# Shaping a minibinder for human SATL1

The target is the N-acetyltransferase domain of human spermidine/spermine N(1)-acetyltransferase-like protein 1 (SATL1).

Target sequence: FQIRHAEAGDCPEILRLIKELAACENMLDAMELTAADLLRDGFGDNPLFYCLIAEVNDQQKPSGKLTVGFAMYYFTYDSWTGKVLYLEDFYVTQAYQGLGIGAEMLKRLSQIAITTQCNCMHFLVVIWNQASINYYTSRGALDLSSEEGWHLFRFNREELLDMAWEE

Starting binder, 79 residues: GSPTYYSFFWAEKDKKNNIVTILFFVSVKGASEIDDEIVEDAEEILEDNLEDILDKAEEEGILEDGDDIEIELVVYKSN

This is the structural model for those sequences.
């Protein structure tokens, strides 16, 4: 296998893998994202995200390659410590798990974080996904909800509209 | 030398606006930048393949008679 930065032509395959991940988390019905959205948002002049892809040789594909994993990330800012790499999505298709692909992508993300002068990497794991929690904690990740008491909060669009335009 | 081209398409219908978007990707190998000549080559490849693309999108059930269609040419470098 190999790991590389995504190119514009990878958007349909990235979308496919995002849908696989959403299905694994029972969120597929909530998906509204399109390949055109990914192209606009990640591959224009001011990308909102970056993506690594994992691919293997597959002679049954016209390209000779099969995309089997991806990592979507972007940079955020913490007012106390500065630049942060935020890992939005991290996925390897089930058939290709256990081959070291995830570990190599995480290594590449770590290298990106250090060379771009990030102070840490942030990500969310849903509490019932114990396998992912164990994967990350075995590599030294800290659960900030338990260690520091932070909770993630959201205002949905309806609440934002109410707040923005009500007196 | 001369660049090598690989092309493929992706068709999708946006749930929000009911428009069928066709993305025609042209990857370019052997070029340091995408210049006007490469864009013109990619446009010709799209033109030569457009009817086949529309037929395939219809066969896949994405494109129906009377749908609004948007076509976007995406030219990018590949390694």
């Amino acid at each position: 296998f190999q790991i590389r930065h995504a190119e514009a032509g990878d958007c349909p395959e990235i979308l496919r893998l995002i849908k696989e991940l959403a299905a694994c988390e029972n969120m597929l019905d909530a998906m509204e994202l399109t390949a055109a959205d990914l192209l606009r948002d990640g591959f224009g002049d001011n990308p909102l995200f970056y993506c690594l892809i994992a691919e293997v040789n597959d002679q049954q594909k016209p390209s000779g390659k099969l995309t089997v994993g991806f990592a979507m990330y972007y940079f955020t800012y913490d007012s106390w410590t500065g630049k942060v790499l935020y890992l939005e999505d991290f996925y390897v298709t089930q058939a290709y798990q256990g081959l070291g692909i995830g570990a190599e992508m995480l290594k590449r993300l770590s290298q990106i974080a250090i060379t771009t002068q990030c102070n840490c990497m942030h990500f969310l794991v849903v509490i019932w996904n114990q396998a992912s929690i164990n994967y990350y904690t075995s590599r030294g990740a800290l659960d900030l909800s338990s260690e520091e008491g932070w909770h993630l909060f959201r205002f949905n669009r309806e609440e934002l509209l109410d707040m923005a335009w009500e007196e | 030398g001369s660049p090598t081209y690989y092309s493929f398409f992706w068709a999708e219908k946006d749930k929000k606006n009911n428009i069928v978007t066709i993305l025609f990707f042209v990857s370019v190998k052997g070029a340091s930048e995408i210049d006007d000549e490469i864009v013109e080559d990619a446009e010709e490849i799209l033109e030569d393949n457009l009817e086949d693309i529309l037929d395939k999108a219809e066969e896949e059930g994405i494109l129906e008679d009377g749908d609004d269609i948007e076509i976007e040419l995406v030219v990018y470098k590949s390694n």

The site spans the target's helical residues Ala8, Gly9, Pro12, Ala35, Ala36 and Leu39, a largely nonpolar patch bordered by the loop residues Glu7, Glu32 and Thr34. The starting binder meets it mainly with side chains from three strands.

Each mutant is made from the running best, initially the starting design, and compared with it. All structures and outcomes here are computed predictions, not measurements.

## 1. W10M, K16E, L23F

With W10M, K16E and L23F, the mutant is predicted to be a far looser binder than the running best. Beforehand, binder Trp10 rests against target Pro12 and Ala35, binder Leu23 covers target Ala35, Ala36 and Leu39, and binder Lys16 forms a salt bridge with target Glu32. Afterwards, no reliable pose emerges. Losing a ring, reversing a charge or crowding position 23 could each be responsible, and none is kept.

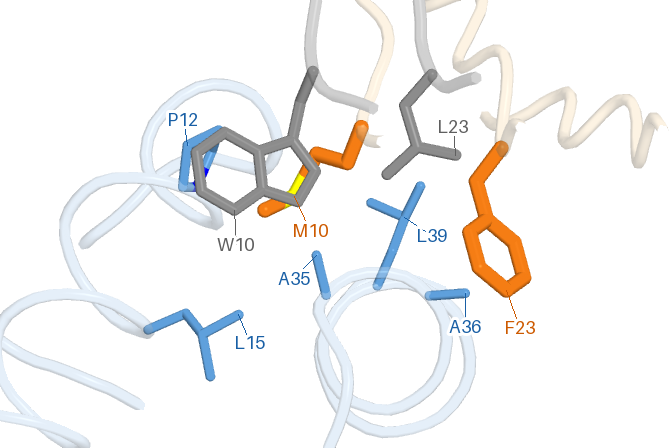
W10M and L23F near target Pro12, Ala35 and Leu39, with old side chains gray, new ones orange and target residues blue. These views use one predicted model apiece and draw its polar contacts as dashes; only those that persist from model to model count as bonds in the text.

## 2. W10L, L23F, E72F, K77A

When you put W10L, L23F, E72F and K77A into the binder, predicted affinity falls sharply. The mutant cannot be placed with confidence and is dropped. Binder Glu72 and Lys77 only graze target Leu39 and Glu7, respectively, so the likelier causes lie at positions 10 and 23, where the replacements stay hydrophobic but change shape.

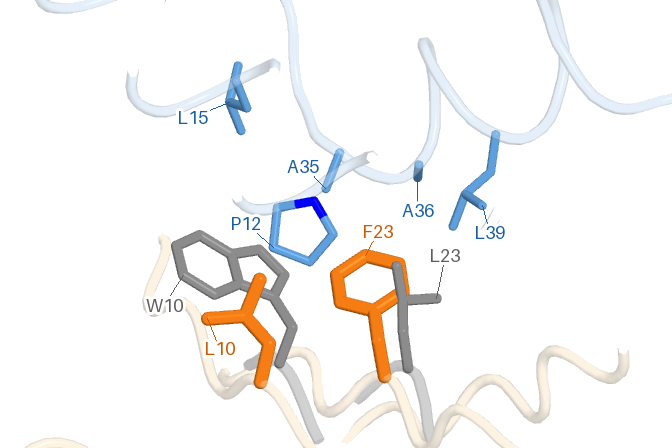
L23F and W10L beside target Pro12, Leu15, Ala35, Ala36 and Leu39.

## 3. T4E, W10L, K16E, D48E

Introducing T4E, W10L, K16E and D48E is expected to lower binding greatly. Binder Thr4 and Asp48 have no steady contacts to lose, whereas the other replacements remove the ring lying on target Pro12 and the charge paired with target Glu32. Those losses are plausible causes, though there is no trustworthy pose to check. The starting design stays.

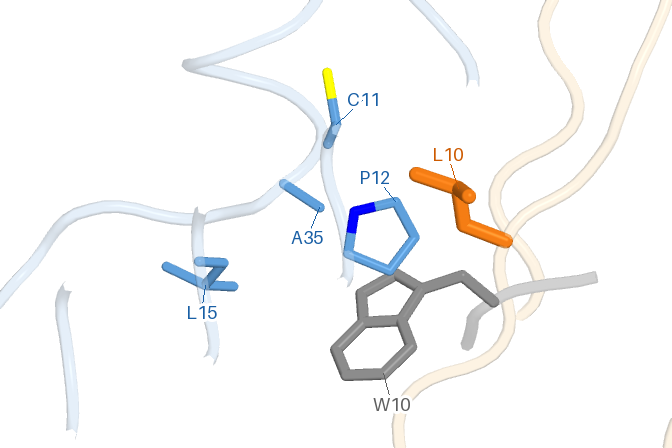
W10L with target Cys11, Pro12, Leu15 and Ala35.

## 4. W10L, E12N, L23F, F25M

The binder with W10L, E12N, L23F and F25M is predicted to bind far less avidly than the running best. Binder Glu12 originally hydrogen-bonds to target Thr34 and the backbone of Ala35 and Ala36, which the shorter, neutral asparagine may not reach. Binder Phe25 lies across target Ala8, Gly9 and Pro12, and methionine lacks its flat face. With no dependable pose, blame cannot be divided, and all four are discarded.

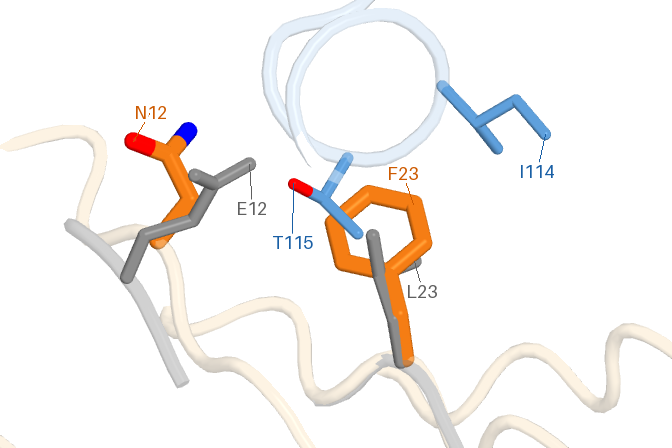
E12N and L23F, with the old binder laid onto the new pose, near target Ile114 and Thr115.

## 5. N18G, K77L

N18G and K77L, when placed in the running best, leave predicted binding about where it was. Binder position 18 makes no steady contact in either form, and Leu77, like the lysine, merely brushes target Glu7. Binder Ser78 gains a hydrogen bond to that glutamate, while binder Glu12 loses its bond to target Thr34 and binder Leu23 leaves target Ala36. These shifts may cancel, and the mutant is not kept.

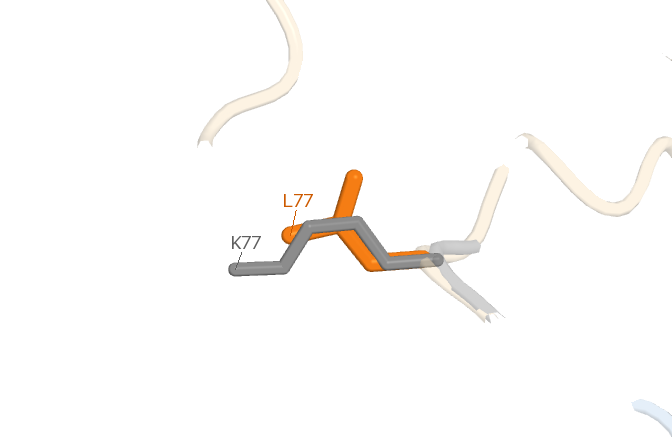
K77L, with no target residue close enough to draw.

## 6. Y6L, K16D, F25L, K77Y

Here Y6L, K16D, F25L and K77Y are evaluated, and the result is modelled as a much looser binder. Binder Tyr6 and Lys77 scarcely reach the target. F25L, however, takes a ring away from target Ala8, Gly9 and Pro12, and K16D turns the partner of target Glu32 into another acid. Either might explain why no convincing pose remains. The running best is unchanged.

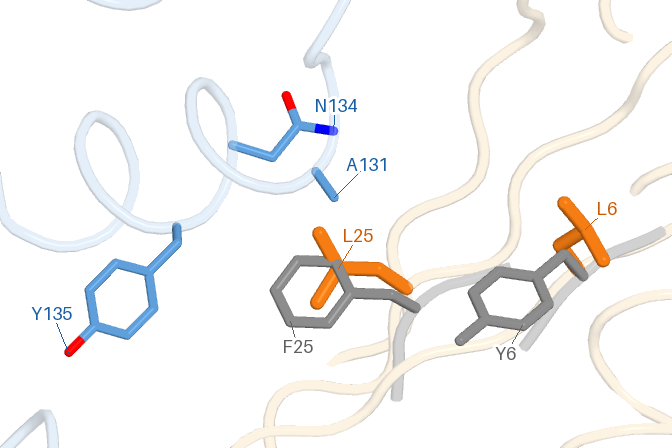
F25L and Y6L, with the old binder laid onto the new pose, near target Ala131, Asn134 and Tyr135.

## 7. W10M, E72F, V74L, Y76F

When you put W10M, E72F, V74L and Y76F into the binder, computed affinity drops steeply. On the binder's third strand, Val74 originally meets target Leu39, and binder Tyr76 covers target Glu7, Ala8 and Gly9. Leucine adds bulk and phenylalanine removes a hydroxyl, but the Trp10 ring disappears too, so the cause is unresolved. The pose is unreliable, and nothing carries forward.

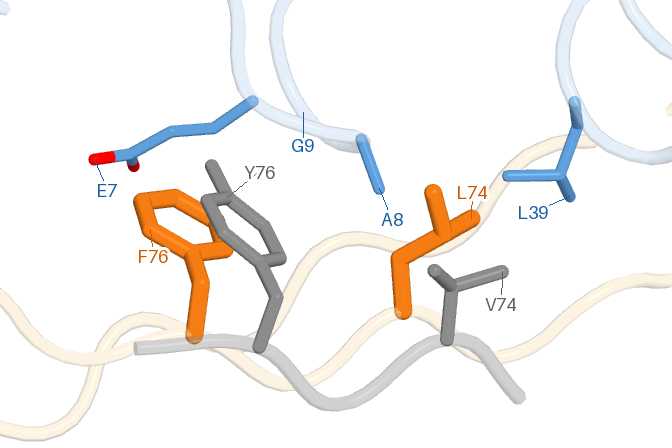
V74L and Y76F with target Glu7, Ala8, Gly9 and Leu39.

## 8. W10Y, K77L

Introducing W10Y and K77L is predicted to raise binding. Binder Tyr10 preserves the packing against target Pro12 and Ala35, and binder Phe25 now reaches target Leu39. As in mutant 5, binder Leu77 stays marginal, Ser78 gains its bond to target Glu7, and binder Glu12 loses its bond to target Thr34.

K77L brings no gain in that earlier pairing, which points toward the tyrosine without isolating it. Aromatic faces stack well on proline, and the smaller ring may let the sheet settle better. This mutant becomes the running best.

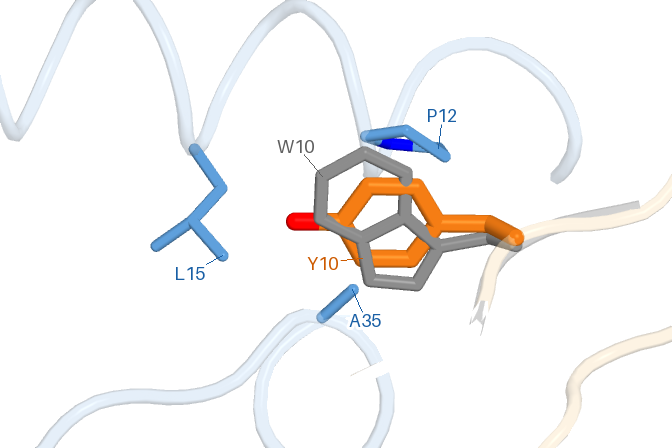
W10Y beside target Pro12, Leu15 and Ala35.

## 9. N18G, A57S, E72I

The binder with N18G, A57S and E72I is expected to bind about as avidly as the running best. None of these positions steadily touches the target, before or after. Binder Lys16 gains a salt bridge to target Glu32, perhaps offsetting the withdrawal of binder Leu23 and Phe25 from target Leu39. Mutant 8 remains the running best.

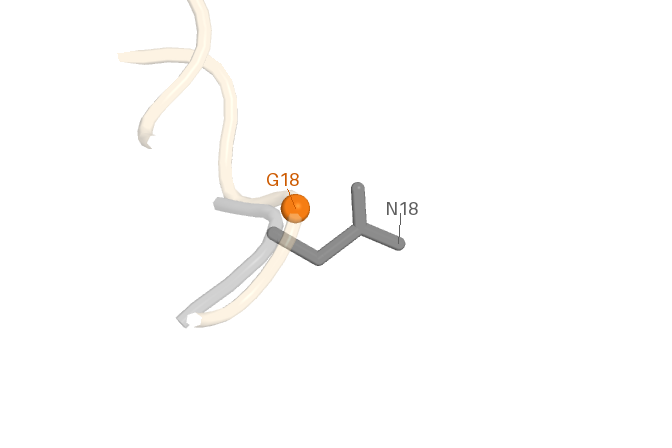
N18G, with no target residue near enough to show.

## 10. N18G, S27A, E72I

N18G, S27A and E72I, when placed in the running best, shift predicted binding favorably. None makes steady contact in either form, and binder Leu23 and Phe25 again lose target Leu39, so the contacts do not explain the gain. Having S27A instead of A57S is the only difference from mutant 9, which hints at an indirect effect of alanine on the second strand. All three replacements carry forward.

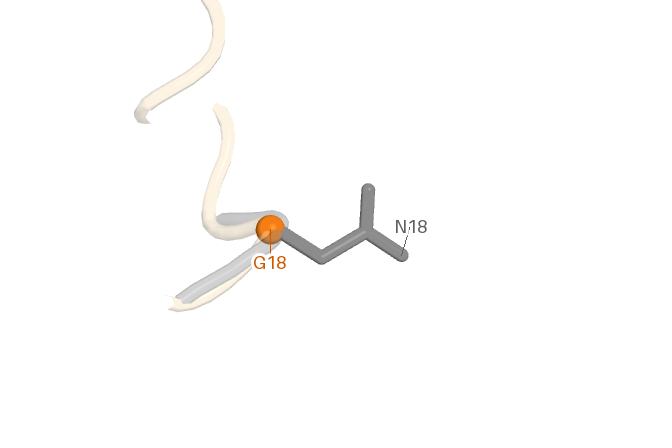
N18G in this mutant, with no target residue within drawing range.

## 11. S7I, I45M, A57S, E58R

With S7I, I45M, A57S and E58R, the mutant is predicted to be a slightly tighter binder. Position 7 lies on the binder's first strand and the others on its helix, all without steady target contact before or after. The interface offers no explanation for the small gain. All four join the running best.

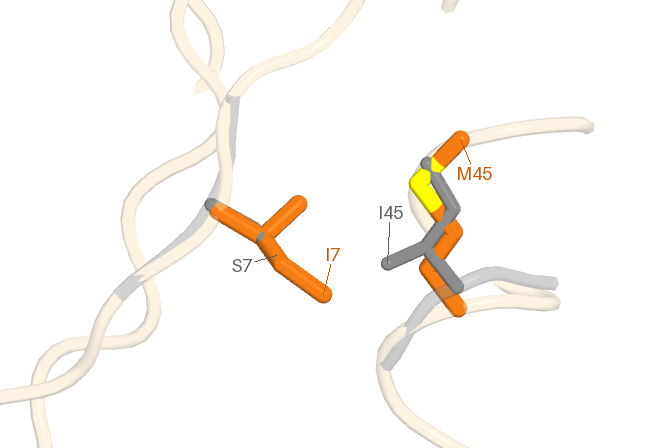
S7I and I45M, with no target residue close enough to draw.

## 12. K16E, L77A

When you put K16E and L77A into the binder, predicted affinity roughly holds. Binder Lys16 now simply rests against target Glu32, and glutamate gives up that contact. Binder Ala77 grazes target Glu7 much as leucine does. The lysine therefore looks dispensable here, suggesting that its loss is not the main trouble in mutants 1, 3 and 6. Neither replacement is kept.

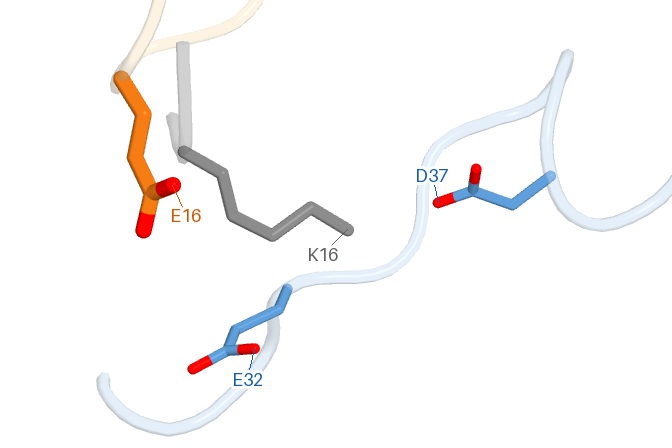
K16E with target Glu32 and Asp37.

## 13. T4V, K15E, K56E, S57T

Introducing T4V, K15E, K56E and S57T is expected to leave binding essentially intact. Binder Lys15 hydrogen-bonds to the backbone of target Met31, and glutamate loses this bond. The other positions have no steady contact either way. A loop hydrogen bond may be worth little when water can substitute for it. The running best stands.

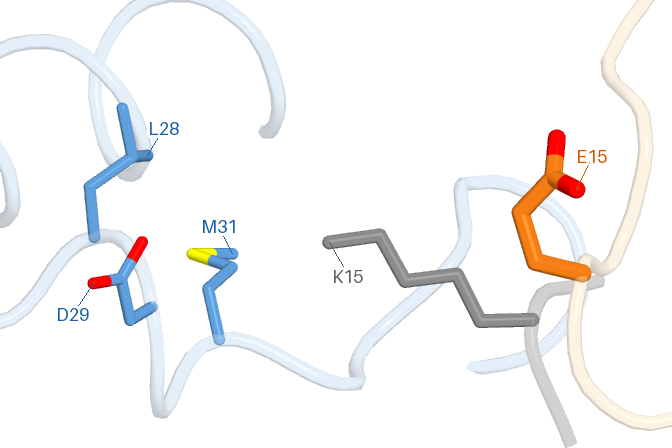
K15E near target Leu28, Asp29 and Met31.

## 14. K15E, V74L, Y76F

The binder with K15E, V74L and Y76F is predicted to bind much less avidly. It has no credible pose and is dropped. Because K15E is tolerated in mutant 13, suspicion falls on the third strand. Leucine may fit target Leu39 less well than the compact, strand-favoring valine, or the tyrosine hydroxyl may matter beside target Glu7. These two replacements always appear together, so their effects cannot be separated.

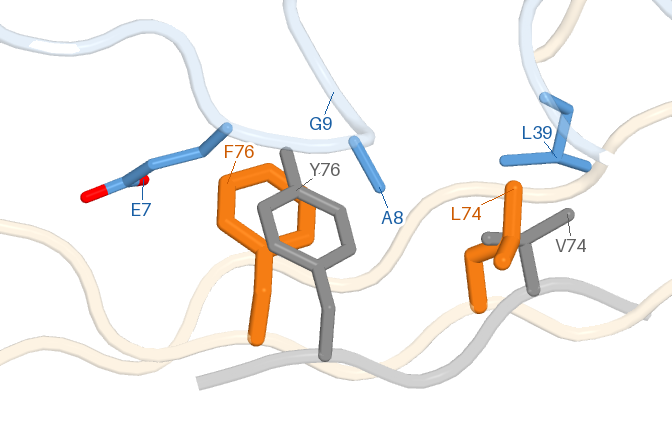
Y76F and V74L beside target Glu7, Ala8, Gly9 and Leu39.

## 15. I7N, K15E, K56E

I7N, K15E and K56E, when placed in the running best, leave modelled binding about where it was. Binder position 15 again loses its bond to the backbone of target Met31 at no evident cost, while binder positions 7 and 56 remain without steady contact. The replacements are not kept.

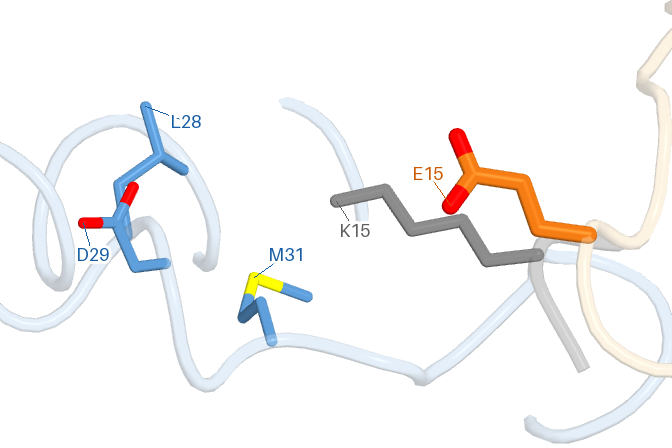
K15E with target Leu28, Asp29 and Met31.

## What the target wants

The best design overall is mutant 11, carrying S7I, W10Y, N18G, S27A, I45M, A57S, E58R, E72I and K77L. It is predicted to bind far better than the start, with a confidently modelled interface.

Final sequence: GSPTYYIFFYAEKDKKNGIVTILFFVAVKGASEIDDEIVEDAEEMLEDNLEDILDKSREEGILEDGDDIEIILVVYLSN

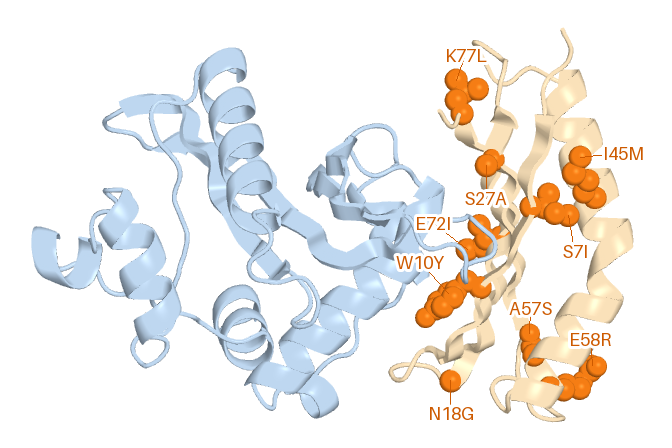
The final complex, with the target pale blue, the binder pale orange and side chains that differ from the start as orange spheres.

The predictions favor aromatic side chains over the target's Ala8, Gly9 and Pro12, probably because such small residues leave room for flat rings. The binder supplies Phe8, Tyr10, Phe25 and Tyr76, although Phe8 is never varied. Beside them, aliphatic binder residues complete the packing, with Leu23 on target Ala35 and Ala36, and binder Val74 on target Leu39. Binder Glu12 hydrogen-bonds to the backbone of those two alanines, and binder Ser78 and Asn79 bond to target Glu7.

The binder's Lys15, Lys16 and position 77 appear tolerant, and some predicted gains come from positions outside the interface. The predictions disfavor mutants that lose the ring at binder position 10 or 25, enlarge Leu23, shorten Glu12, or combine V74L with Y76F, though each warning comes from grouped replacements. They favor keeping the shape of this face, with tyrosine at position 10.